Researcher: The target is phosphocarrier protein HPr from Peptococcaceae, possibly one domain of it: MEREIIIKNRSGLHARPAAKLVAFAKGFAEKITLSKGEKSAPATSLLAILGLGISQGDKVKVAVEGEEAEQVLDQFAQFAEQLAQEEAR
The starting binder, and so the first parent sequence, is a 64-residue minibinder: MKKKEELEELKEIKELLDKIAMAAFRYVDRNGSPIVDRLFNRLIRILPRLRRIVEFLEEKIRAQ

Predicted starting complex, target first:
């Protein structure tokens, strides 16, 4: 199950929002993968996510494997949006 | 050292690097200061590069 989201954080997925996203992703048994271009990272690795170099406005593919993949994908995408809204000031 | 054992060690190193990054972030989040923040910023800049080097070594081992 895959979905493309746009990262709206002013400084992209820098260390703080990335770390929060990692902590959230670890709450799921399903495997979540983020991709930008040819690079991918497990959503449970802060360093791999930072290595993707995600900037504001970038399109990021979110892939979830598992039986409840659609529900997990919905929650993950919603959480990522909430992180951007909290940062917007 | 066997190929499989080398790959397992490299996997363990990657996992440790990720744990260090998260632990450091949690510490800075709770105990931030100008000096601690600067040290964290240096650390978080270098650790992804180290993880990438480990991945490169894994690729070389798998390719023979």
């Amino acid at each position: 199950m895959e979905r493309e989201i746009i990262i709206k954080n002013r400084s992209g997925l820098h260390a703080r929002p990335a770390a929060k996203l990692v902590a959230f992703a670890k709450g799921f048994a399903e495997k979540i993968t983020l991709s930008k271009g040819e690079k991918s990272a497990p959503a449970t690795s802060l360093l791999a996510i930072l290595g993707l170099g995600i900037s504001q406005g970038d399109k990021v593919k979110v892939a979830v494997e598992g039986e409840e993949a659609e529900q997990v994908l919905d929650q993950f995408a919603q959480f990522a949006e909430q992180l951007a809204q909290e940062e917007a000031r | 050292m066997k190929k499989k054992e080398e790959l397992e060690e490299l996997k363990e190193i990657k996992e440790l690097l990720d744990k260090i990054a998260m632990a450091a972030f949690r510490y800075v989040d709770r105990n931030g200061s100008p000096i601690v923040d600067r040290l964290f910023n240096r650390l978080i800049r270098i650790l992804p590069r180290l993880r990438r080097i480990v991945e490169f070594l894994e690729e070389k081992i798998r390719a023979q």
Where on the target does it sit?

Modeller: On a mostly greasy patch. Target helices supply Ala15, Ala19, Val22, Ala23, Leu46, Leu47, Ala48 and Leu50, with Arg16, Lys20 and Lys26 adding positive charge and Ser45 sitting in a loop. The binder covers it with two helices. Nobody has measured binding here: the structures and the effects alike come from a structure prediction model.

Researcher: Round one is p.Met22Ile, on the binder's first helix. Met22 packs against target Ala19, Val22 and Leu46. Which is predicted to bind more tightly, the variant or the parent sequence?

Modeller: The parent sequence, so it stays. In the model, Ile22 keeps only target Leu46. Isoleucine's shorter, branched side chain probably reaches less of the patch than methionine's long, flexible one.

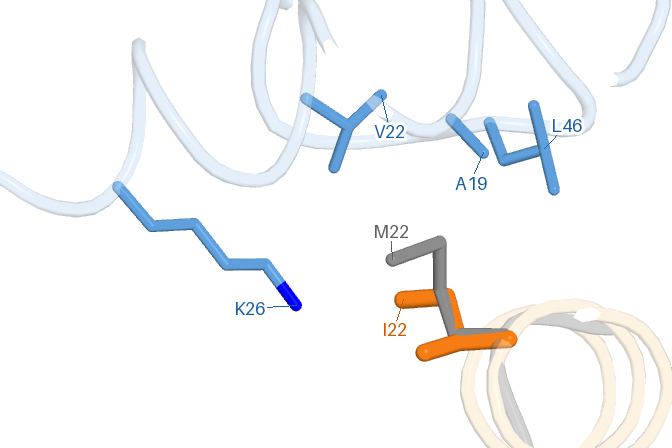
p.Met22Ile, with the old side chain gray, the new one orange, and target Ala19, Val22, Lys26 and Leu46 blue. Throughout, dashed lines are the polar contacts of just the one model drawn; the text goes by what most predictions agree on, which may be fewer bonds.

Researcher: The next round combines three mutations: p.Phe25Tyr, p.Leu47Ala and p.Arg51Phe. Phe25 packs on target Arg16 and Ala19, and binder Leu47 on target Leu47. Arg51 hydrogen-bonds to target Ser45 and lies against Leu47 and Ala48. What does the trio do to binding?

Modeller: Binding is predicted to become stronger, and all three carry forward. Each new side chain keeps its predecessor's packing partners, though Arg51's hydrogen bond goes. Binder Asp18 also gains contacts with target Leu46 and Leu47. An aromatic ring at 51 plausibly suits the greasy surface, but the three mutations can't be credited separately.

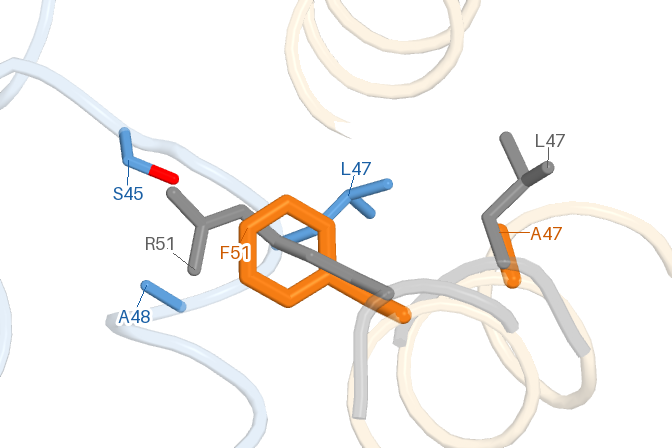
p.Arg51Phe and p.Leu47Ala, beside target Ser45, Leu47 and Ala48.

Researcher: Now p.Ala47Leu, which restores the original residue on the second helix. Ala47 touches target Leu47. Is the target expected to be held less tightly?

Modeller: No, more tightly, and Leu47 joins the parent sequence. It meets the same target leucine. The likely gain is size: leucine offers more greasy surface than alanine. This also suggests that the alanine was not what helped in the previous round.

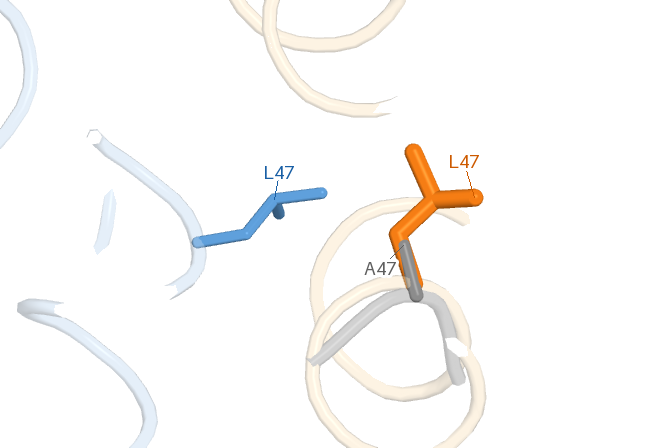
p.Ala47Leu, facing target Leu47.

Researcher: Two mutations on the second helix follow: p.Asp37Leu and p.Leu47Asp. Asp37 only grazes target Arg16, while binder Leu47 packs on target Leu47. Which version is modelled as the tighter binder?

Modeller: The parent sequence, by a wide margin, and it is kept. The model finds no reliable placement for the double mutant, so there are no new contacts to read. Putting a charge against a leucine is a likely problem, but losing Asp37's negative charge near Arg16 could contribute too.

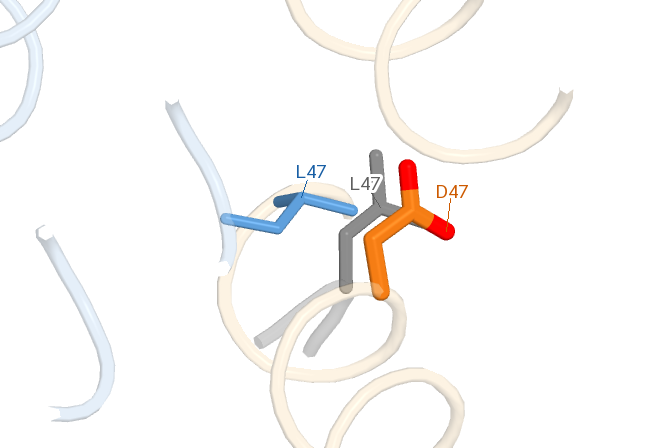
p.Leu47Asp, with target Leu47.

Researcher: What about p.Phe40His with p.Pro48Leu? Phe40 packs on target Ala15, and Pro48 on target Leu47 and Leu50.

Modeller: Binding is predicted to weaken, so neither is adopted. His40 has no lasting contact with the target, whereas Leu48 keeps both of proline's. Nearby, binder Ile44 loses Ala15 and Leu50. Histidine's greater polarity may suit the spot beside Ala15 poorly, though the pair was only tested together.

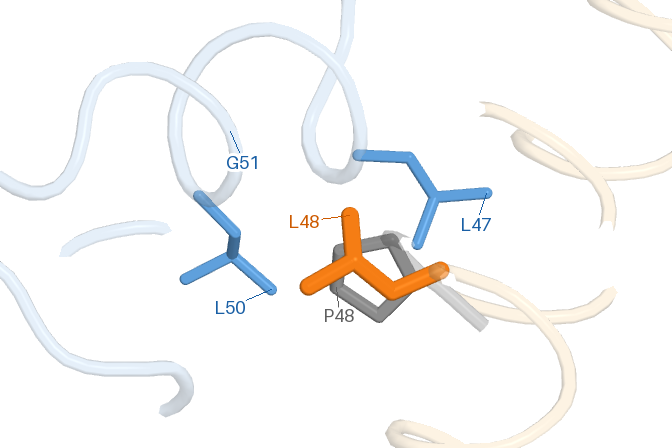
p.Pro48Leu, near target Leu47, Leu50 and Gly51.

Researcher: Back on the first helix, p.Met22Ala comes with p.Val28Ala. Met22 covers target Ala19, Val22 and Leu46; Val28 just brushes Arg16. Will the target be bound less tightly?

Modeller: Yes, less tightly, according to the prediction, and the parent sequence stands. Ala22 is left with a faint touch on Leu46, and Ala28 has no steady contact. Alanine is probably too short to cover what methionine covers, although Val28's share isn't isolated.

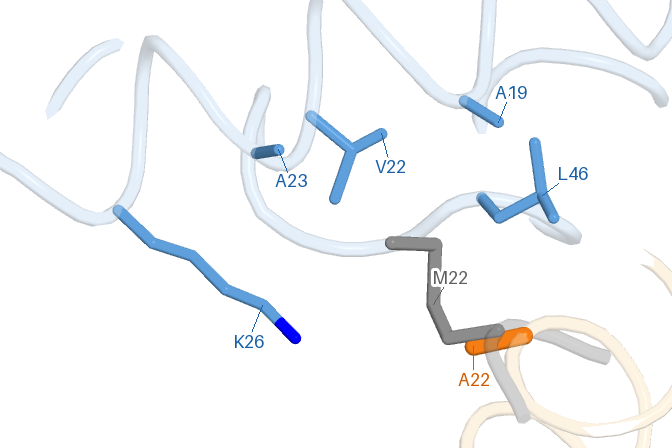
p.Met22Ala, with target Ala19, Val22, Ala23, Lys26 and Leu46.

Researcher: Next is p.Asp18Met. Asp18 hydrogen-bonds to target Ser45 and to the backbone of Leu46 and Leu47, and packs on Ser45 and Leu47. Which comes out ahead in the predictions?

Modeller: The parent sequence, by far, so Asp18 remains. The variant has no trustworthy modelled pose. Methionine is similar in reach but uncharged, and it can't replace aspartate's set of hydrogen bonds, which is the likeliest reason.

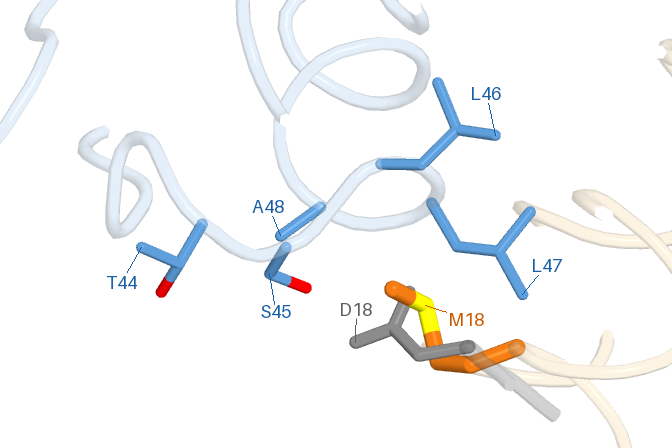
p.Asp18Met, beside target Thr44, Ser45, Leu46, Leu47 and Ala48.

Researcher: A triple now: p.Leu17Gln, p.Asp18Val and p.Asp37Asn. Leu17 skims target Leu47, Asp18 makes the hydrogen bonds just described, and Asp37 lies at the edge of Arg16. What is the consequence?

Modeller: Much weaker binding is predicted, and all three are dropped. Again the binder can't be placed with confidence. Valine's side chain can't form Asp18's hydrogen bonds, which probably matters, but the other two changes may share the blame.

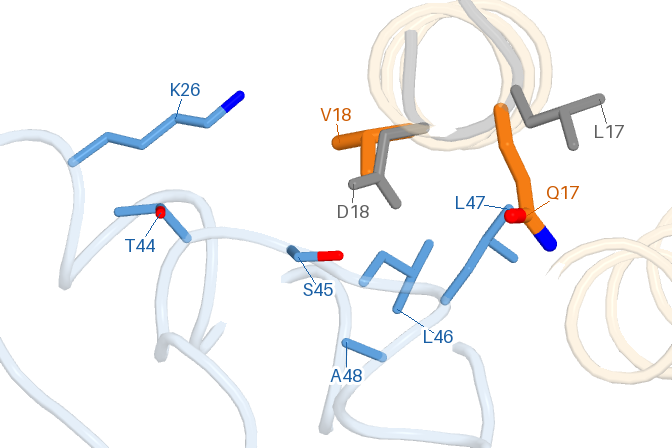
p.Asp18Val and p.Leu17Gln, laid onto the parent's pose near target Lys26, Thr44, Ser45, Leu46, Leu47 and Ala48.

Researcher: Another triple: p.Asp18Arg, p.Met22Ala and p.Phe40Tyr. That touches Asp18's hydrogen bonds, Met22's packing on Ala19, Val22 and Leu46, and Phe40's on Ala15. Does the hold on the target loosen?

Modeller: Yes, severely, in the predictions, and the parent sequence is retained. No dependable pose emerges. Arginine reverses the charge at 18, a plausible cause, but this round can't separate it from the other two mutations.

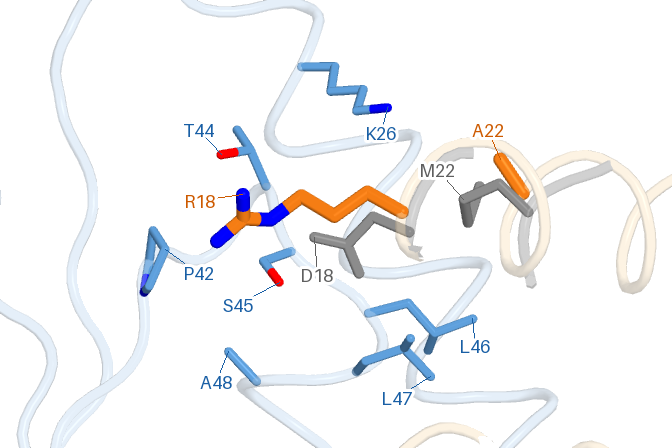
p.Asp18Arg and p.Met22Ala, laid onto the parent's pose near target Lys26, Pro42, Thr44, Ser45, Leu46, Leu47 and Ala48.

Researcher: Then p.Glu12Lys, p.Ile35Glu and p.Asp37Glu. Glu12 and Ile35 have no steady target contact, and Asp37 barely reaches Arg16. Which is predicted to bind better?

Modeller: Neither; they look equivalent, and the parent sequence is left as it is. Glu37 forms a salt bridge with target Arg16, as opposite charges can, but Tyr25 loses its packing on that same arginine. The gain and the loss may roughly cancel.

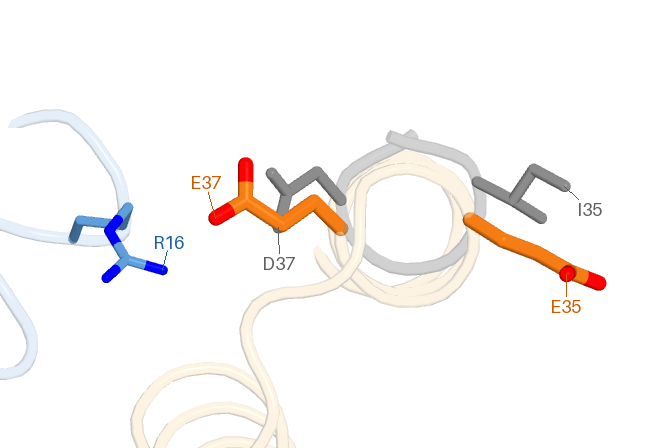
p.Asp37Glu and p.Ile35Glu, with target Arg16.

Researcher: On the second helix, p.Phe51Thr. Phe51 lies against target Leu47 and Ala48. What happens to binding?

Modeller: It is predicted to become far weaker, and Phe51 stays. The model no longer settles on a pose. Threonine is small and partly polar, so it probably can't supply the greasy surface that phenylalanine gives those two residues.

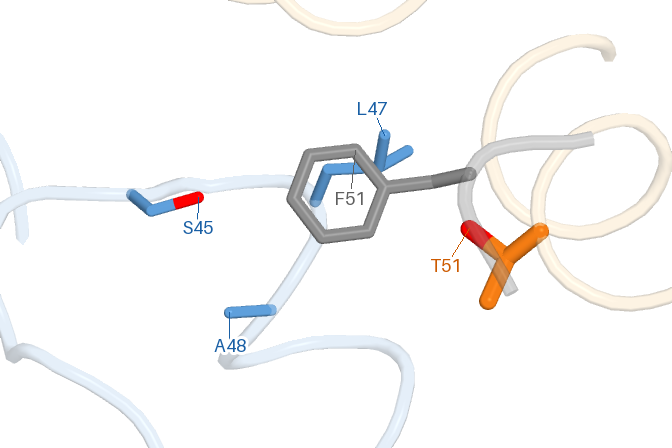
p.Phe51Thr, beside target Ser45, Leu47 and Ala48.

Researcher: Consider p.Tyr25Leu with p.Val28Ala. Tyr25 packs on target Arg16 and Ala19; Val28 has a marginal touch on Arg16. Is weaker binding expected?

Modeller: No, about equally tight binding, and the pair isn't carried forward. Leu25 keeps Arg16 but not Ala19, Ala28 has no steady contact, and Met22 lets go of target Val22. Leucine is still greasy enough to cover part of the area, which may be why these losses cost so little.

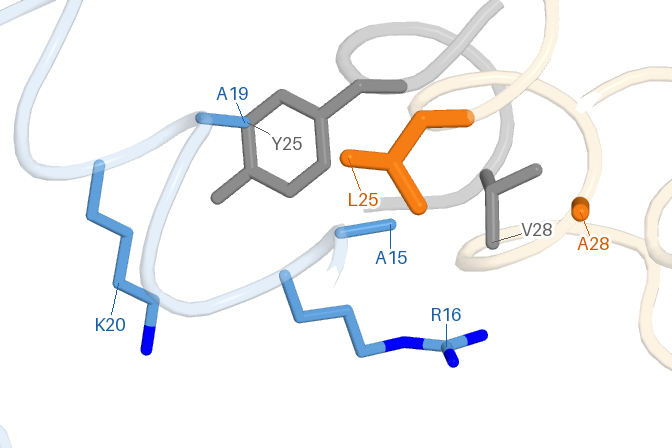
p.Tyr25Leu and p.Val28Ala, near target Ala15, Arg16, Ala19 and Lys20.

Researcher: A single mutation again, p.Leu47Trp, where binder Leu47 packs on target Leu47. Which has the predicted advantage?

Modeller: The parent sequence, by a large margin, so leucine stays. Trp47 still packs on target Leu47, so the listed contacts don't explain the drop. Tryptophan's bulk may be too much for the space, but that is a guess.

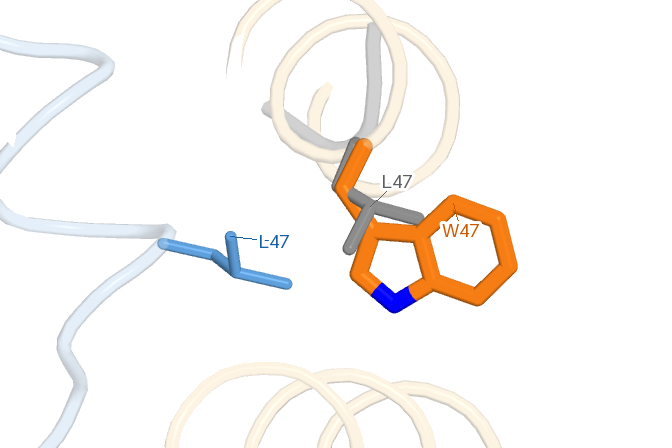
p.Leu47Trp, facing target Leu47.

Researcher: And p.Leu47Ile, at that same contact? Isoleucine is the same size as leucine.

Modeller: Binding is still predicted to become much weaker, and leucine is kept. Ile47 touches target Leu47, but around it Phe40 loses Ala15, and Ile44 loses Ala15 and Leu50. Isoleucine branches closer to the backbone, and that difference in shape may disturb the packing.

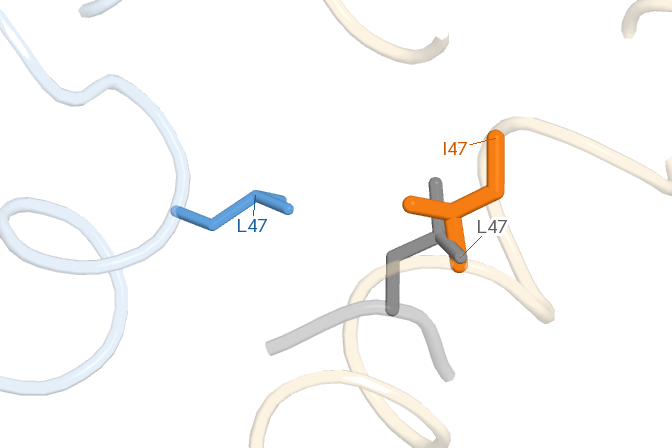
p.Leu47Ile, facing target Leu47.

Researcher: Now p.Phe40Trp together with p.Pro48Ser. Phe40 packs on target Ala15, Pro48 on Leu47 and Leu50. Will the target be held less tightly?

Modeller: No, more tightly, by prediction, and both mutations enter the parent sequence. Trp40 reaches Ala19 as well as Ala15, and Met22 picks up Ala23. On the other side, Ser48 has only slight contact with Leu47 and Leu50, Tyr25 loses Arg16 and Ile44 loses Leu50. The larger aromatic surface at 40 is the likelier benefit, but the two were not separated.

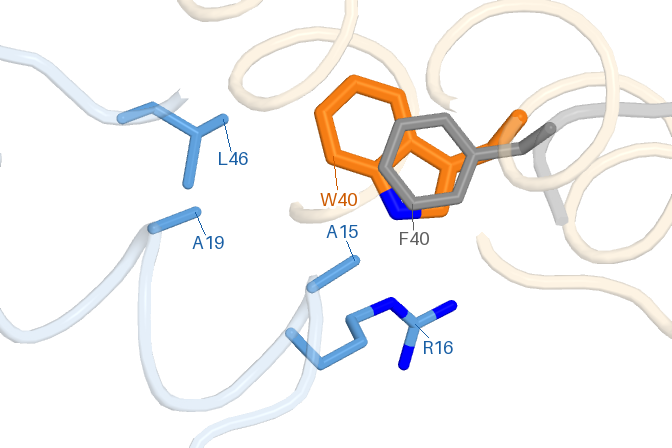
p.Phe40Trp, with target Ala15, Arg16, Ala19 and Leu46.

Researcher: Next, p.Asp18Gly, with the aspartate still hydrogen-bonded to Ser45 and to the backbone of Leu46 and Leu47. Which is the tighter binder in the model?

Modeller: The parent sequence, so Asp18 is kept. Gly18 barely meets target Leu47, and neighbouring Ala21 loses its packing there. Glycine has no side chain to make the hydrogen bonds, which probably accounts for the decline.

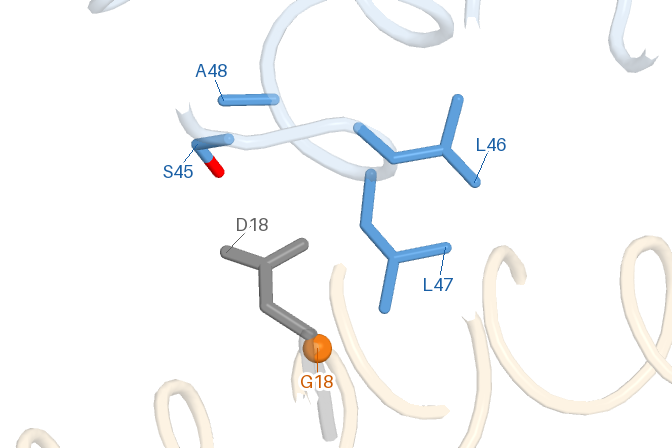
p.Asp18Gly, beside target Ser45, Leu46, Leu47 and Ala48.

Researcher: Where does that leave the design?

Modeller: The overall best is the parent sequence from the p.Phe40Trp and p.Pro48Ser round, predicted to bind far better than the starting design. It differs from the start by p.Phe25Tyr, p.Phe40Trp, p.Pro48Ser and p.Arg51Phe.
The final sequence: MKKKEELEELKEIKELLDKIAMAAYRYVDRNGSPIVDRLWNRLIRILSRLFRIVEFLEEKIRAQ

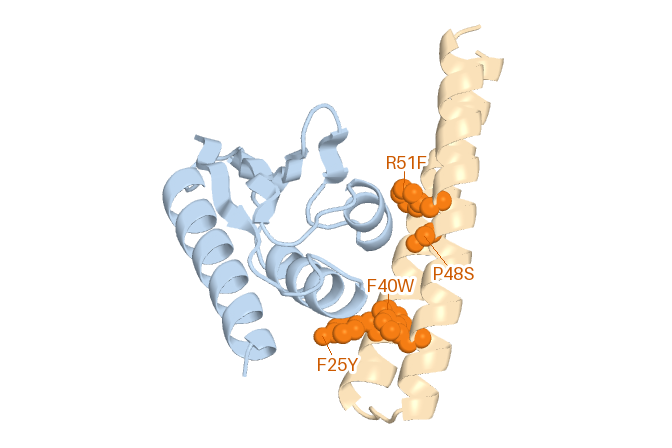
The whole final complex, target pale blue and binder pale orange, with the side chains that differ from the start as orange spheres.

Researcher: So what does this target want from a binder?

Modeller: The predictions favor an aspartate at 18, hydrogen-bonding to target Ser45 and the nearby backbone. Methionine or glycine alone weakens binding, and valine and arginine fail in combinations.

Around it, they favor greasy side chains of the right shape. Position 47 wants leucine: alanine is weaker, and isoleucine and tryptophan are much weaker even though they touch the same target leucine. Position 22 favors methionine's reach over isoleucine's, and probably over alanine's. Position 51 favors phenylalanine over threonine, and probably over the original arginine. At 40, a large aromatic looks best, with tryptophan ahead, though every change there came with others.

Position 25 seems more forgiving, since leucine does about as well as tyrosine alongside p.Val28Ala. At 37, a negative charge near target Arg16 is sensible: aspartate forms a salt bridge with it in the final model, and glutamate holds level in its combination.

What to avoid is removing Asp18's hydrogen bonds, placing polar or charged groups against target Leu47, and assuming that a preserved contact means preserved binding.